The target was a minor capsid protein from Paenibacillus, or possibly one domain of it. Its site comprised strands bearing both aliphatic and charged side chains, the N-terminal segment, and a loop carrying a phenylalanine.

Target sequence: MAFIPMHQTAVISPFTGNDPDYNEPQYGADYSLACRFDEGVKLVRNRNGEEVVSVGAFLFDKLADISINDRLTFTNELGTVTTYDPLTISVIRDFSGRPILTEVSV

Starting minibinder, 82 residues: DRNFDDMVRLVRYMRRDELEFALRILDAMLDDDDDPAVAAYIAAAEDDDDYASSFFIGGEDLSPTQRADLERLRRIIRRMLQ

Folding the sequences together gives this model.
Amino acid sequence: MAFIPMHQTAVISPFTGNDPDYNEPQYGADYSLACRFDEGVKLVRNRNGEEVVSVGAFLFDKLADISINDRLTFTNELGTVTTYDPLTISVIRDFSGRPILTEVSV
Amino acid sequence: DRNFDDMVRLVRYMRRDELEFALRILDAMLDDDDDPAVAAYIAAAEDDDDYASSFFIGGEDLSPTQRADLERLRRIIRRMLQ
Repeated sequence: MAFIPMHQTAVISPFTGNDPDYNEPQYGADYSLACRFDEGVKLVRNRNGEEVVSVGAFLFDKLADISINDRLTFTNELGTVTTYDPLTISVIRDFSGRPILTEVSV
Repeated sequence: DRNFDDMVRLVRYMRRDELEFALRILDAMLDDDDDPAVAAYIAAAEDDDDYASSFFIGGEDLSPTQRADLERLRRIIRRMLQ
């Protein structure tokens, strides 16, 4: 039983590399993870140290196997499908250092 | 402390009902209150192996720093619920 309920679902498209001919990202087989999607505009600092605008954060249980180049797809309650690219990935840890949540800002 | 900052980030993602339950966990940990819902939560988290002792660490001796951080977190949650 997770402390924070995760009643939503994100579809993860794992990045597998760029198409060498067209320099376009390639993705492997999609899989689903239970999540909480927290919508809200905020500034986050990306991997280049730049402040960028985030439109929300996905929360996943413990350690989620999500890389910065993966793609996340979310369907809201109205059936609107939106694809997100991660801006940051961080792990929220307890006081003993154990992972509780993976936070993916988009 | 990084772990306290992480806990504040977690708390800011929580809805009101989740904050109220977090407060019950913190009260049980800090004040040694018996709370059946907290006990049930901890028992269920044993199937999740590490979370019985993880987010609201209280099954082992709290260091003075850990206790102080939990008391600060409890104050933050109480303020958020007012």

Nothing was measured in a laboratory; all structures and outcomes were computed. Each mutant was made from, and compared with, the best design up to that point, called the template. Residues belong to the binder unless assigned to the target.

When introduced into the starting binder, M7N and S54K severely impaired predicted binding. M7 had rested against target D94 and F95, which S54 only grazed. The mutant could not be placed reliably, perhaps because a short polar amide replaced methionine beside an aromatic ring, although the lysine may have contributed.

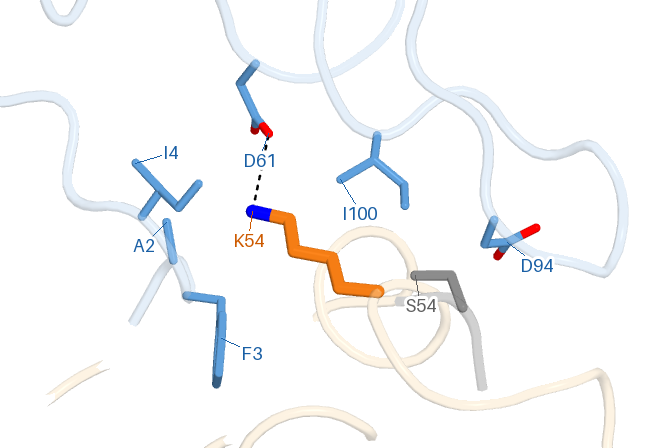
S54K near target F3, D94 and I100, with the old side chain gray, the new one orange and target residues blue. Dashes in these pictures mark polar contacts in a single prediction; the text follows the consensus of the predictions, so the two can differ.

For the E18K and D48W mutant, modelled binding was weaker than the template's. Reversing the charge at position 18 removed a salt bridge to target R36 and contact with target P5, while W48 merely brushed target R98. The binder shifted, and Y13 lost its backbone hydrogen bond to target R36.

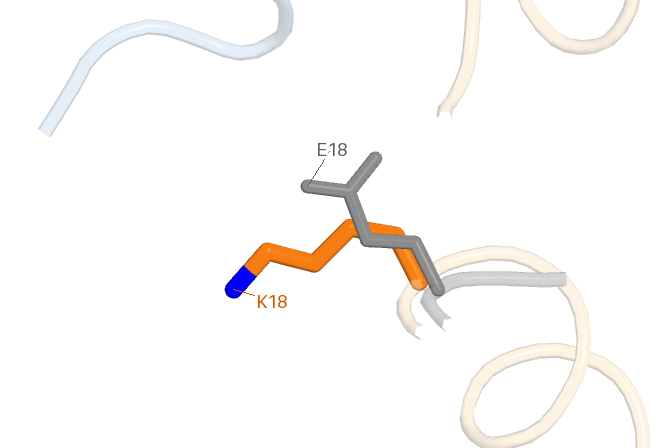
E18K, with the old binder laid onto the new pose.

Compared with the template, the binder carrying D6E and D50K showed a large loss of predicted affinity. D6 had touched target I92 and hydrogen-bonded to the backbone of target R93; D50 had no lasting partner. No dependable complex emerged, so the bond may have required aspartate's short reach, or the charge reversal may have interfered.

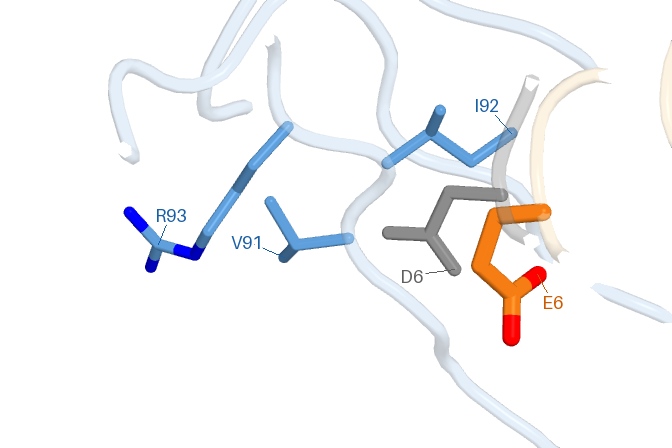
D6E beside target V91, I92 and R93.

In the Y13M and Y41F mutant, the computed interaction was weakened. Methionine kept contact with target R36, L59 and I92 but lost the tyrosine's other partners, including hydrogen bonds to target K42 and E103. Residue 41 exchanged target M1 for target F3. A nonpolar residue 13 seemed to satisfy only part of a mixed surface.

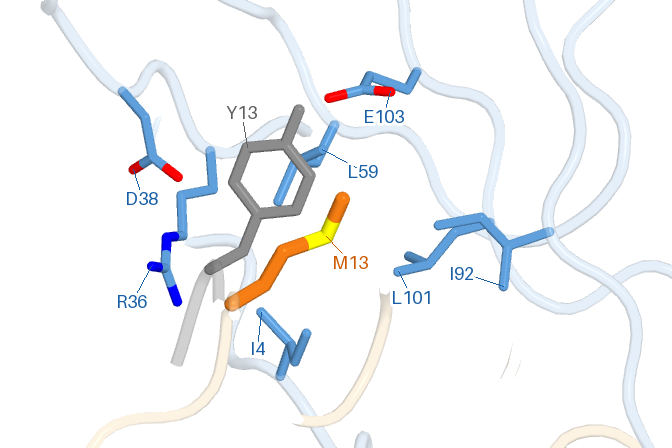
Y13M among target D38, L59, I92 and E103.

The model indicated that F4V, Y41F and F55I greatly weakened the interface. F4 had skimmed target F95, while Y41 and F55 met target M1 and F3, respectively. Trimming these aromatic side chains together left no credible docking, and no way to separate their effects.

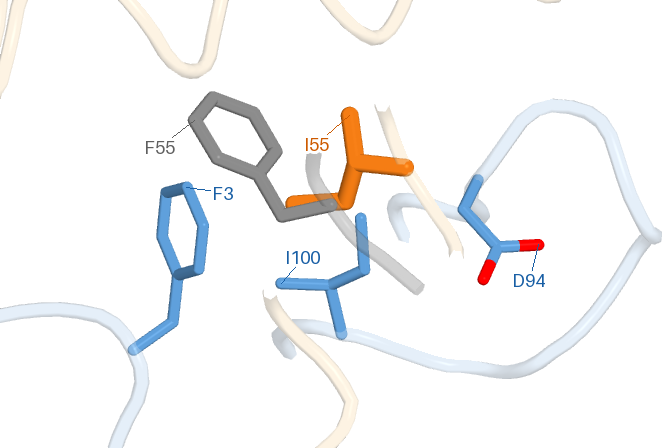
F55I near target F3, D94 and I100.

Introducing Y13F and Y41I sharply impaired predicted binding, leaving the binder's position uncertain. Phenylalanine lacked the hydroxyl that had bonded to target K42 and E103, and isoleucine replaced the ring beside target M1. Either loss could have mattered.

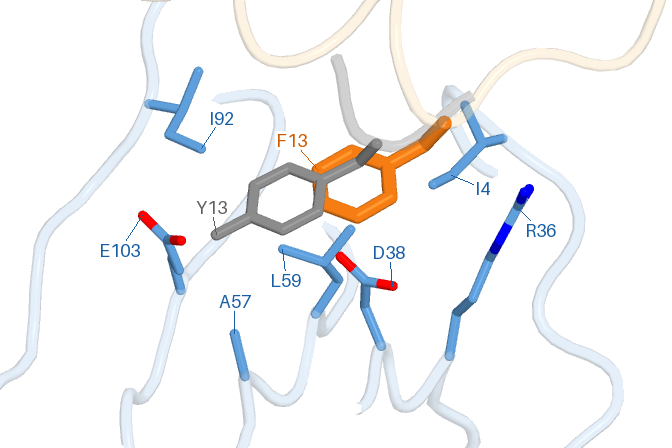
Y13F among target D38, L59, I92 and E103.

For the mutant with Y13H, S54P and D69Q, modelled binding was stronger than the template's. H13 covered less surface than tyrosine but retained contact with target L59 and a hydrogen bond to target E103. P54 settled against target F3 and I100, while residue 69 stayed on target F95. The proline's nonpolar contacts plausibly outweighed the smaller ring's losses, and all three edits were carried forward.

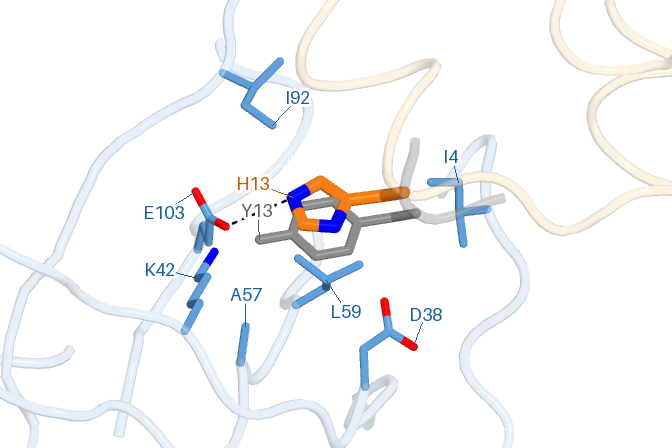
Y13H among target K42, L59, I92 and E103.

Relative to this new template, the binder carrying F4I and D6F showed a steep fall in expected affinity and had no well-defined placement. F4 had only brushed target F95, so the likelier cause was the loss of the D6 hydrogen bond to the backbone of target R93, which a phenyl ring could not supply.

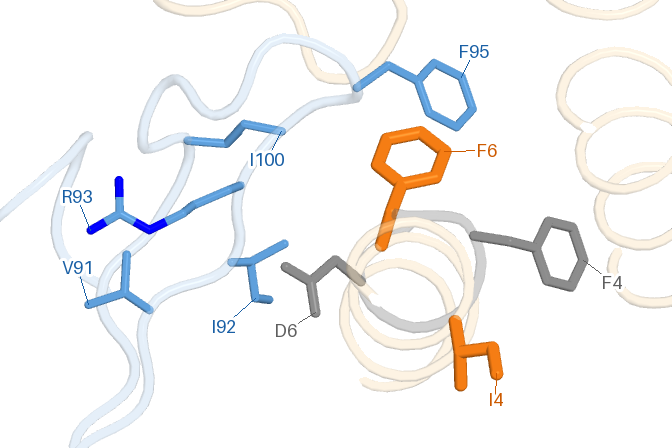
D6F and F4I near target I92, R93 and F95.

In the L10Y and Q66L mutant, the predicted interaction was greatly strengthened. Y10 kept leucine's contacts with target I4 and L101 and also reached target I100. L66 lay against target F95, whereas glutamine had lacked a steady partner, and F4 closed in on the same ring. Added nonpolar burial apparently more than repaid the loss of the H13 hydrogen bond to target E103. Both edits entered the template.

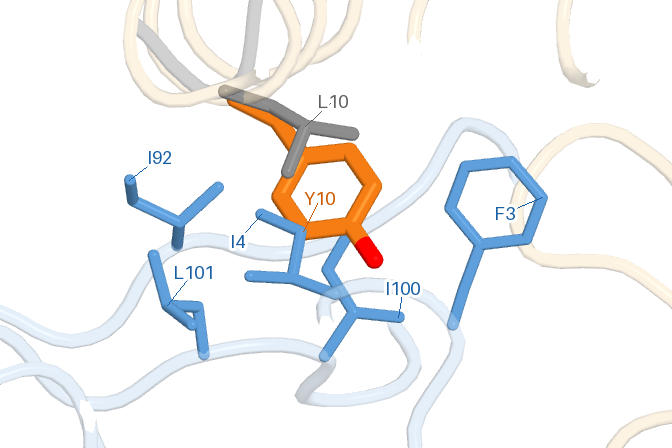
L10Y among target I4, I100 and L101.

According to the model, H13F, Y41F and F56Y weakened the interface. F13 added contact with target I92, F41 remained on target M1 and F3, and Y56 reached target S96. These local contacts did not explain the decline, though elsewhere R9 and D50 lost hydrogen bonds to target S90 and M1, respectively.

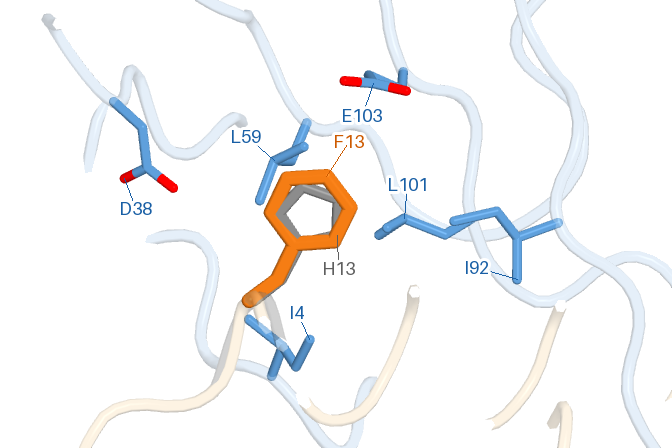
H13F among target L59, I92, L101 and E103.

When introduced together, D6I and Y10V severely impaired computed binding, and no reliable arrangement remained. Isoleucine could not reproduce the hydrogen bond to target R93, and valine was probably too short to span target I4, I100 and L101.

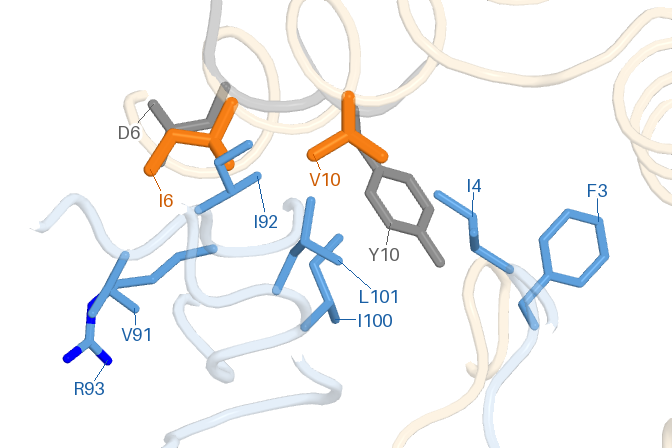
Y10V and D6I near target I4, R93, I100 and L101.

For the E18R and F56W mutant, predicted binding was on par with the template's, and neither edit was kept. R18 gave up the salt bridge to target R36 but found target M1 and F3 and hydrogen-bonded to the backbone of target A2. This may have provided compensation that the earlier lysine lacked. Residue 56 still made no lasting contact.

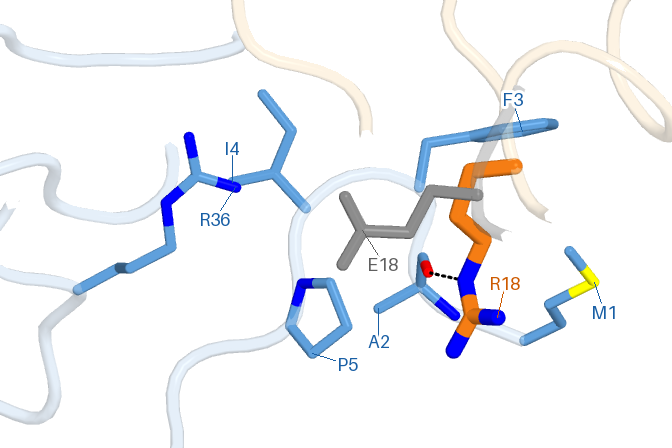
E18R near target M1, A2, F3 and R36.

Against the template, the binder carrying R9P and Y41I showed a large loss of modelled affinity. R9 had formed a salt bridge with target E103, hydrogen-bonded to target S90 and lain along target I92. Proline kept only a glancing touch on the last and may have distorted the first helix. Residue 41 also lost target M1 and F3.

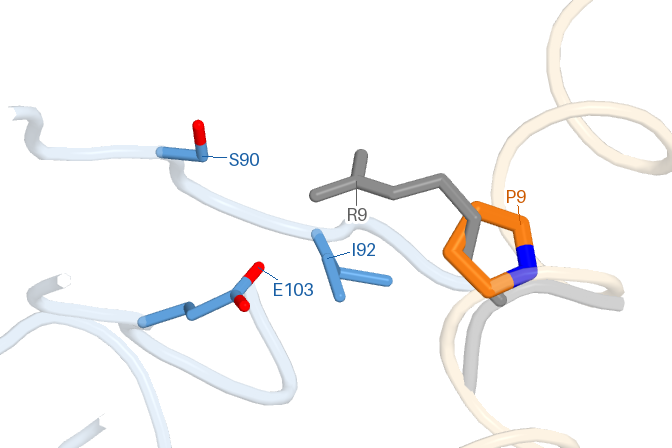
R9P beside target S90, I92 and E103.

In the M14I and L70T mutant, the computed interaction was roughly preserved, and the template stood. I14 retained contact with target F3 and I4, while T70 drew back from target F95. New contacts from E18 and F21 to the target's N-terminus may have offset the losses, which included the E18 salt bridge.

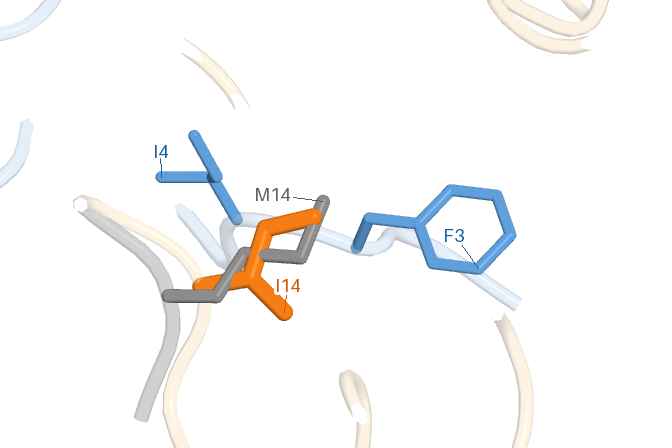
M14I beside target F3 and I4.

The model found that Y41Q and L73F greatly weakened the interface. Glutamine still met target M1 but no longer target F3. Residue 73 stayed on target F95 while F4 lost that contact, suggesting that the bulkier side chain may have crowded its neighbors.

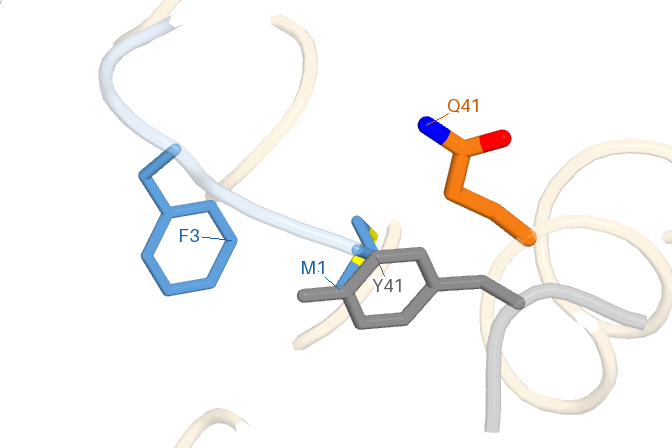
Y41Q beside target M1 and F3.

Introducing H13R, E18L and L66M drastically impaired predicted binding, with no trustworthy docking. The edits replaced the ring beside target L59, L101 and E103, removed the charge paired with target R36, and put a more flexible chain where leucine had met target F95. Their shares could not be separated.

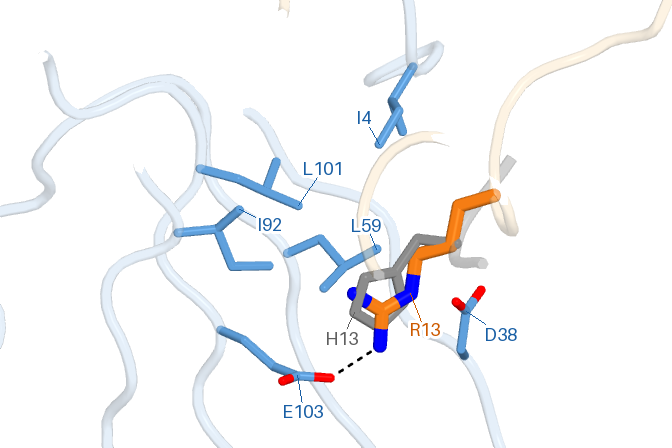
H13R among target L59, L101 and E103.

For the mutant with F4L, E18D and P54I, modelled binding was weaker than the template's. L4 still touched target F95, but residue 54 traded target F3 for target I100. D18 met target F3 instead of target P5 and R36, perhaps being too short to sustain the salt bridge.

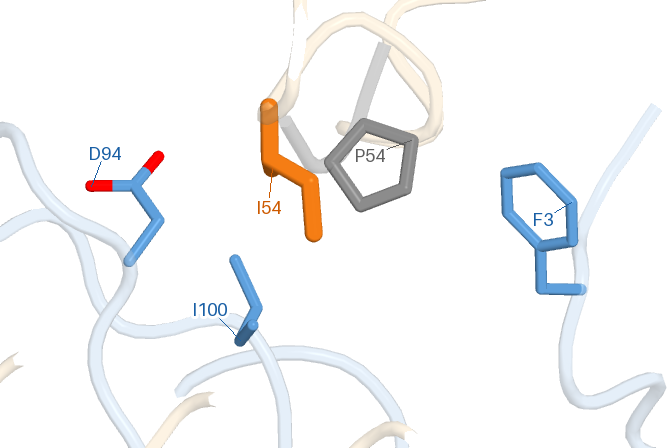
P54I near target F3, D94 and I100.

Compared with the template, the binder carrying A43E and I57A showed a gain in predicted affinity. I57 had simply leaned on target S96; A57 hydrogen-bonded to it through the binder's backbone and touched target R98. F55 also gained a backbone-to-backbone bond with target F95, although some hydrogen bonds elsewhere lapsed. The smaller side chain probably let the loops approach, but an indirect effect of E43, which had no steady target contact, remained possible. Both edits were carried forward.

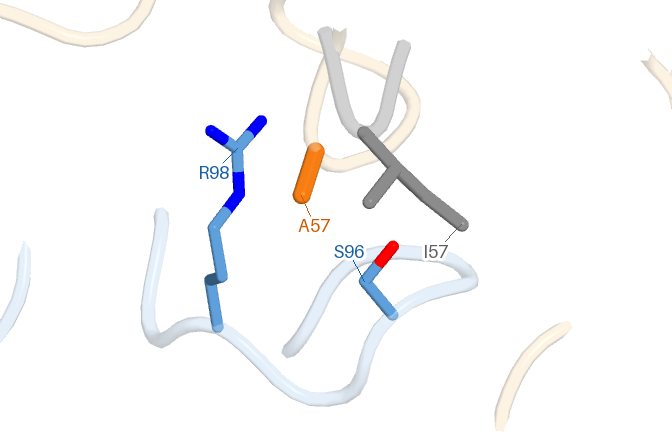
I57A beside target S96 and R98.

In the A22Y and F56Q mutant, the computed interaction was weakened. Residue 22 stayed on target F3, and Q56 touched target S96 and R98, bonding to the latter through its side chain where F56 had used its backbone. These contacts offered no clear explanation, although H13 lost its hydrogen bond to target E103 and D50 let go of target M1.

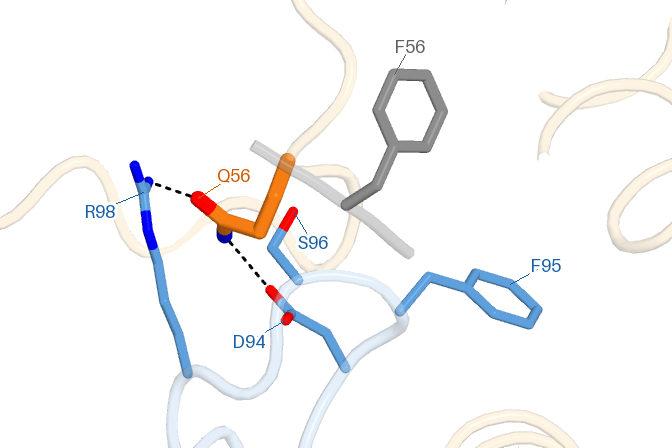
F56Q near target F95, S96 and R98.

The best design overall carried L10Y, Y13H, A43E, S54P, I57A, Q66L and D69Q, and was predicted to bind far better than the start, through a confidently modelled interface.

Final sequence: DRNFDDMVRYVRHMRRDELEFALRILDAMLDDDDDPAVAAYIEAAEDDDDYASPFFAGGEDLSPTLRAQLERLRRIIRRMLQ

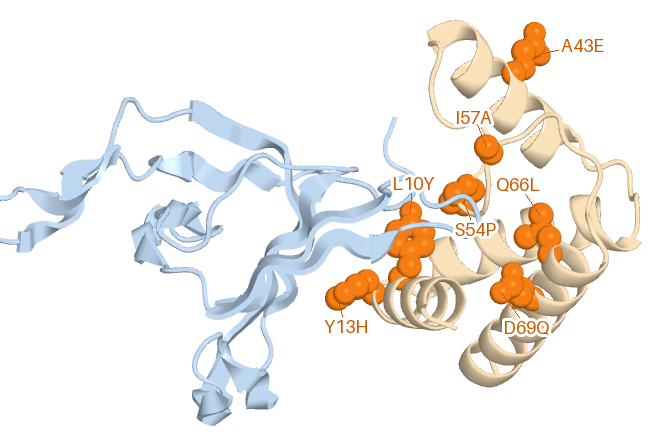
The final complex, with the target pale blue, the binder pale orange and side chains that differ from the start as orange spheres.

Because edits always came in groups, the preferences at individual positions remained inferences. The predictions favored nonpolar cover for the target's hydrophobic patches: Y10 across target I4, I100 and L101; F4, M7, L66 and L73 around target F95; and Y41 and P54 against target F3. They also favored well-placed polar groups, namely aspartate at 6 for the backbone of target R93, arginine at 9 and a hydrogen-bonding ring at 13 for target E103, and glutamate at 18 for target R36, though arginine there found other partners. A small residue at 57 suited backbone pairing with the target's loop.

The predictions disfavored mutants that replaced D6 or Y41, put asparagine at 7 or proline at 9, shrank residue 10, or made residue 13 nonpolar. Added bulk at 22 or 73 also accompanied losses, suggesting that a larger side chain helped only where it could reach fresh target surface.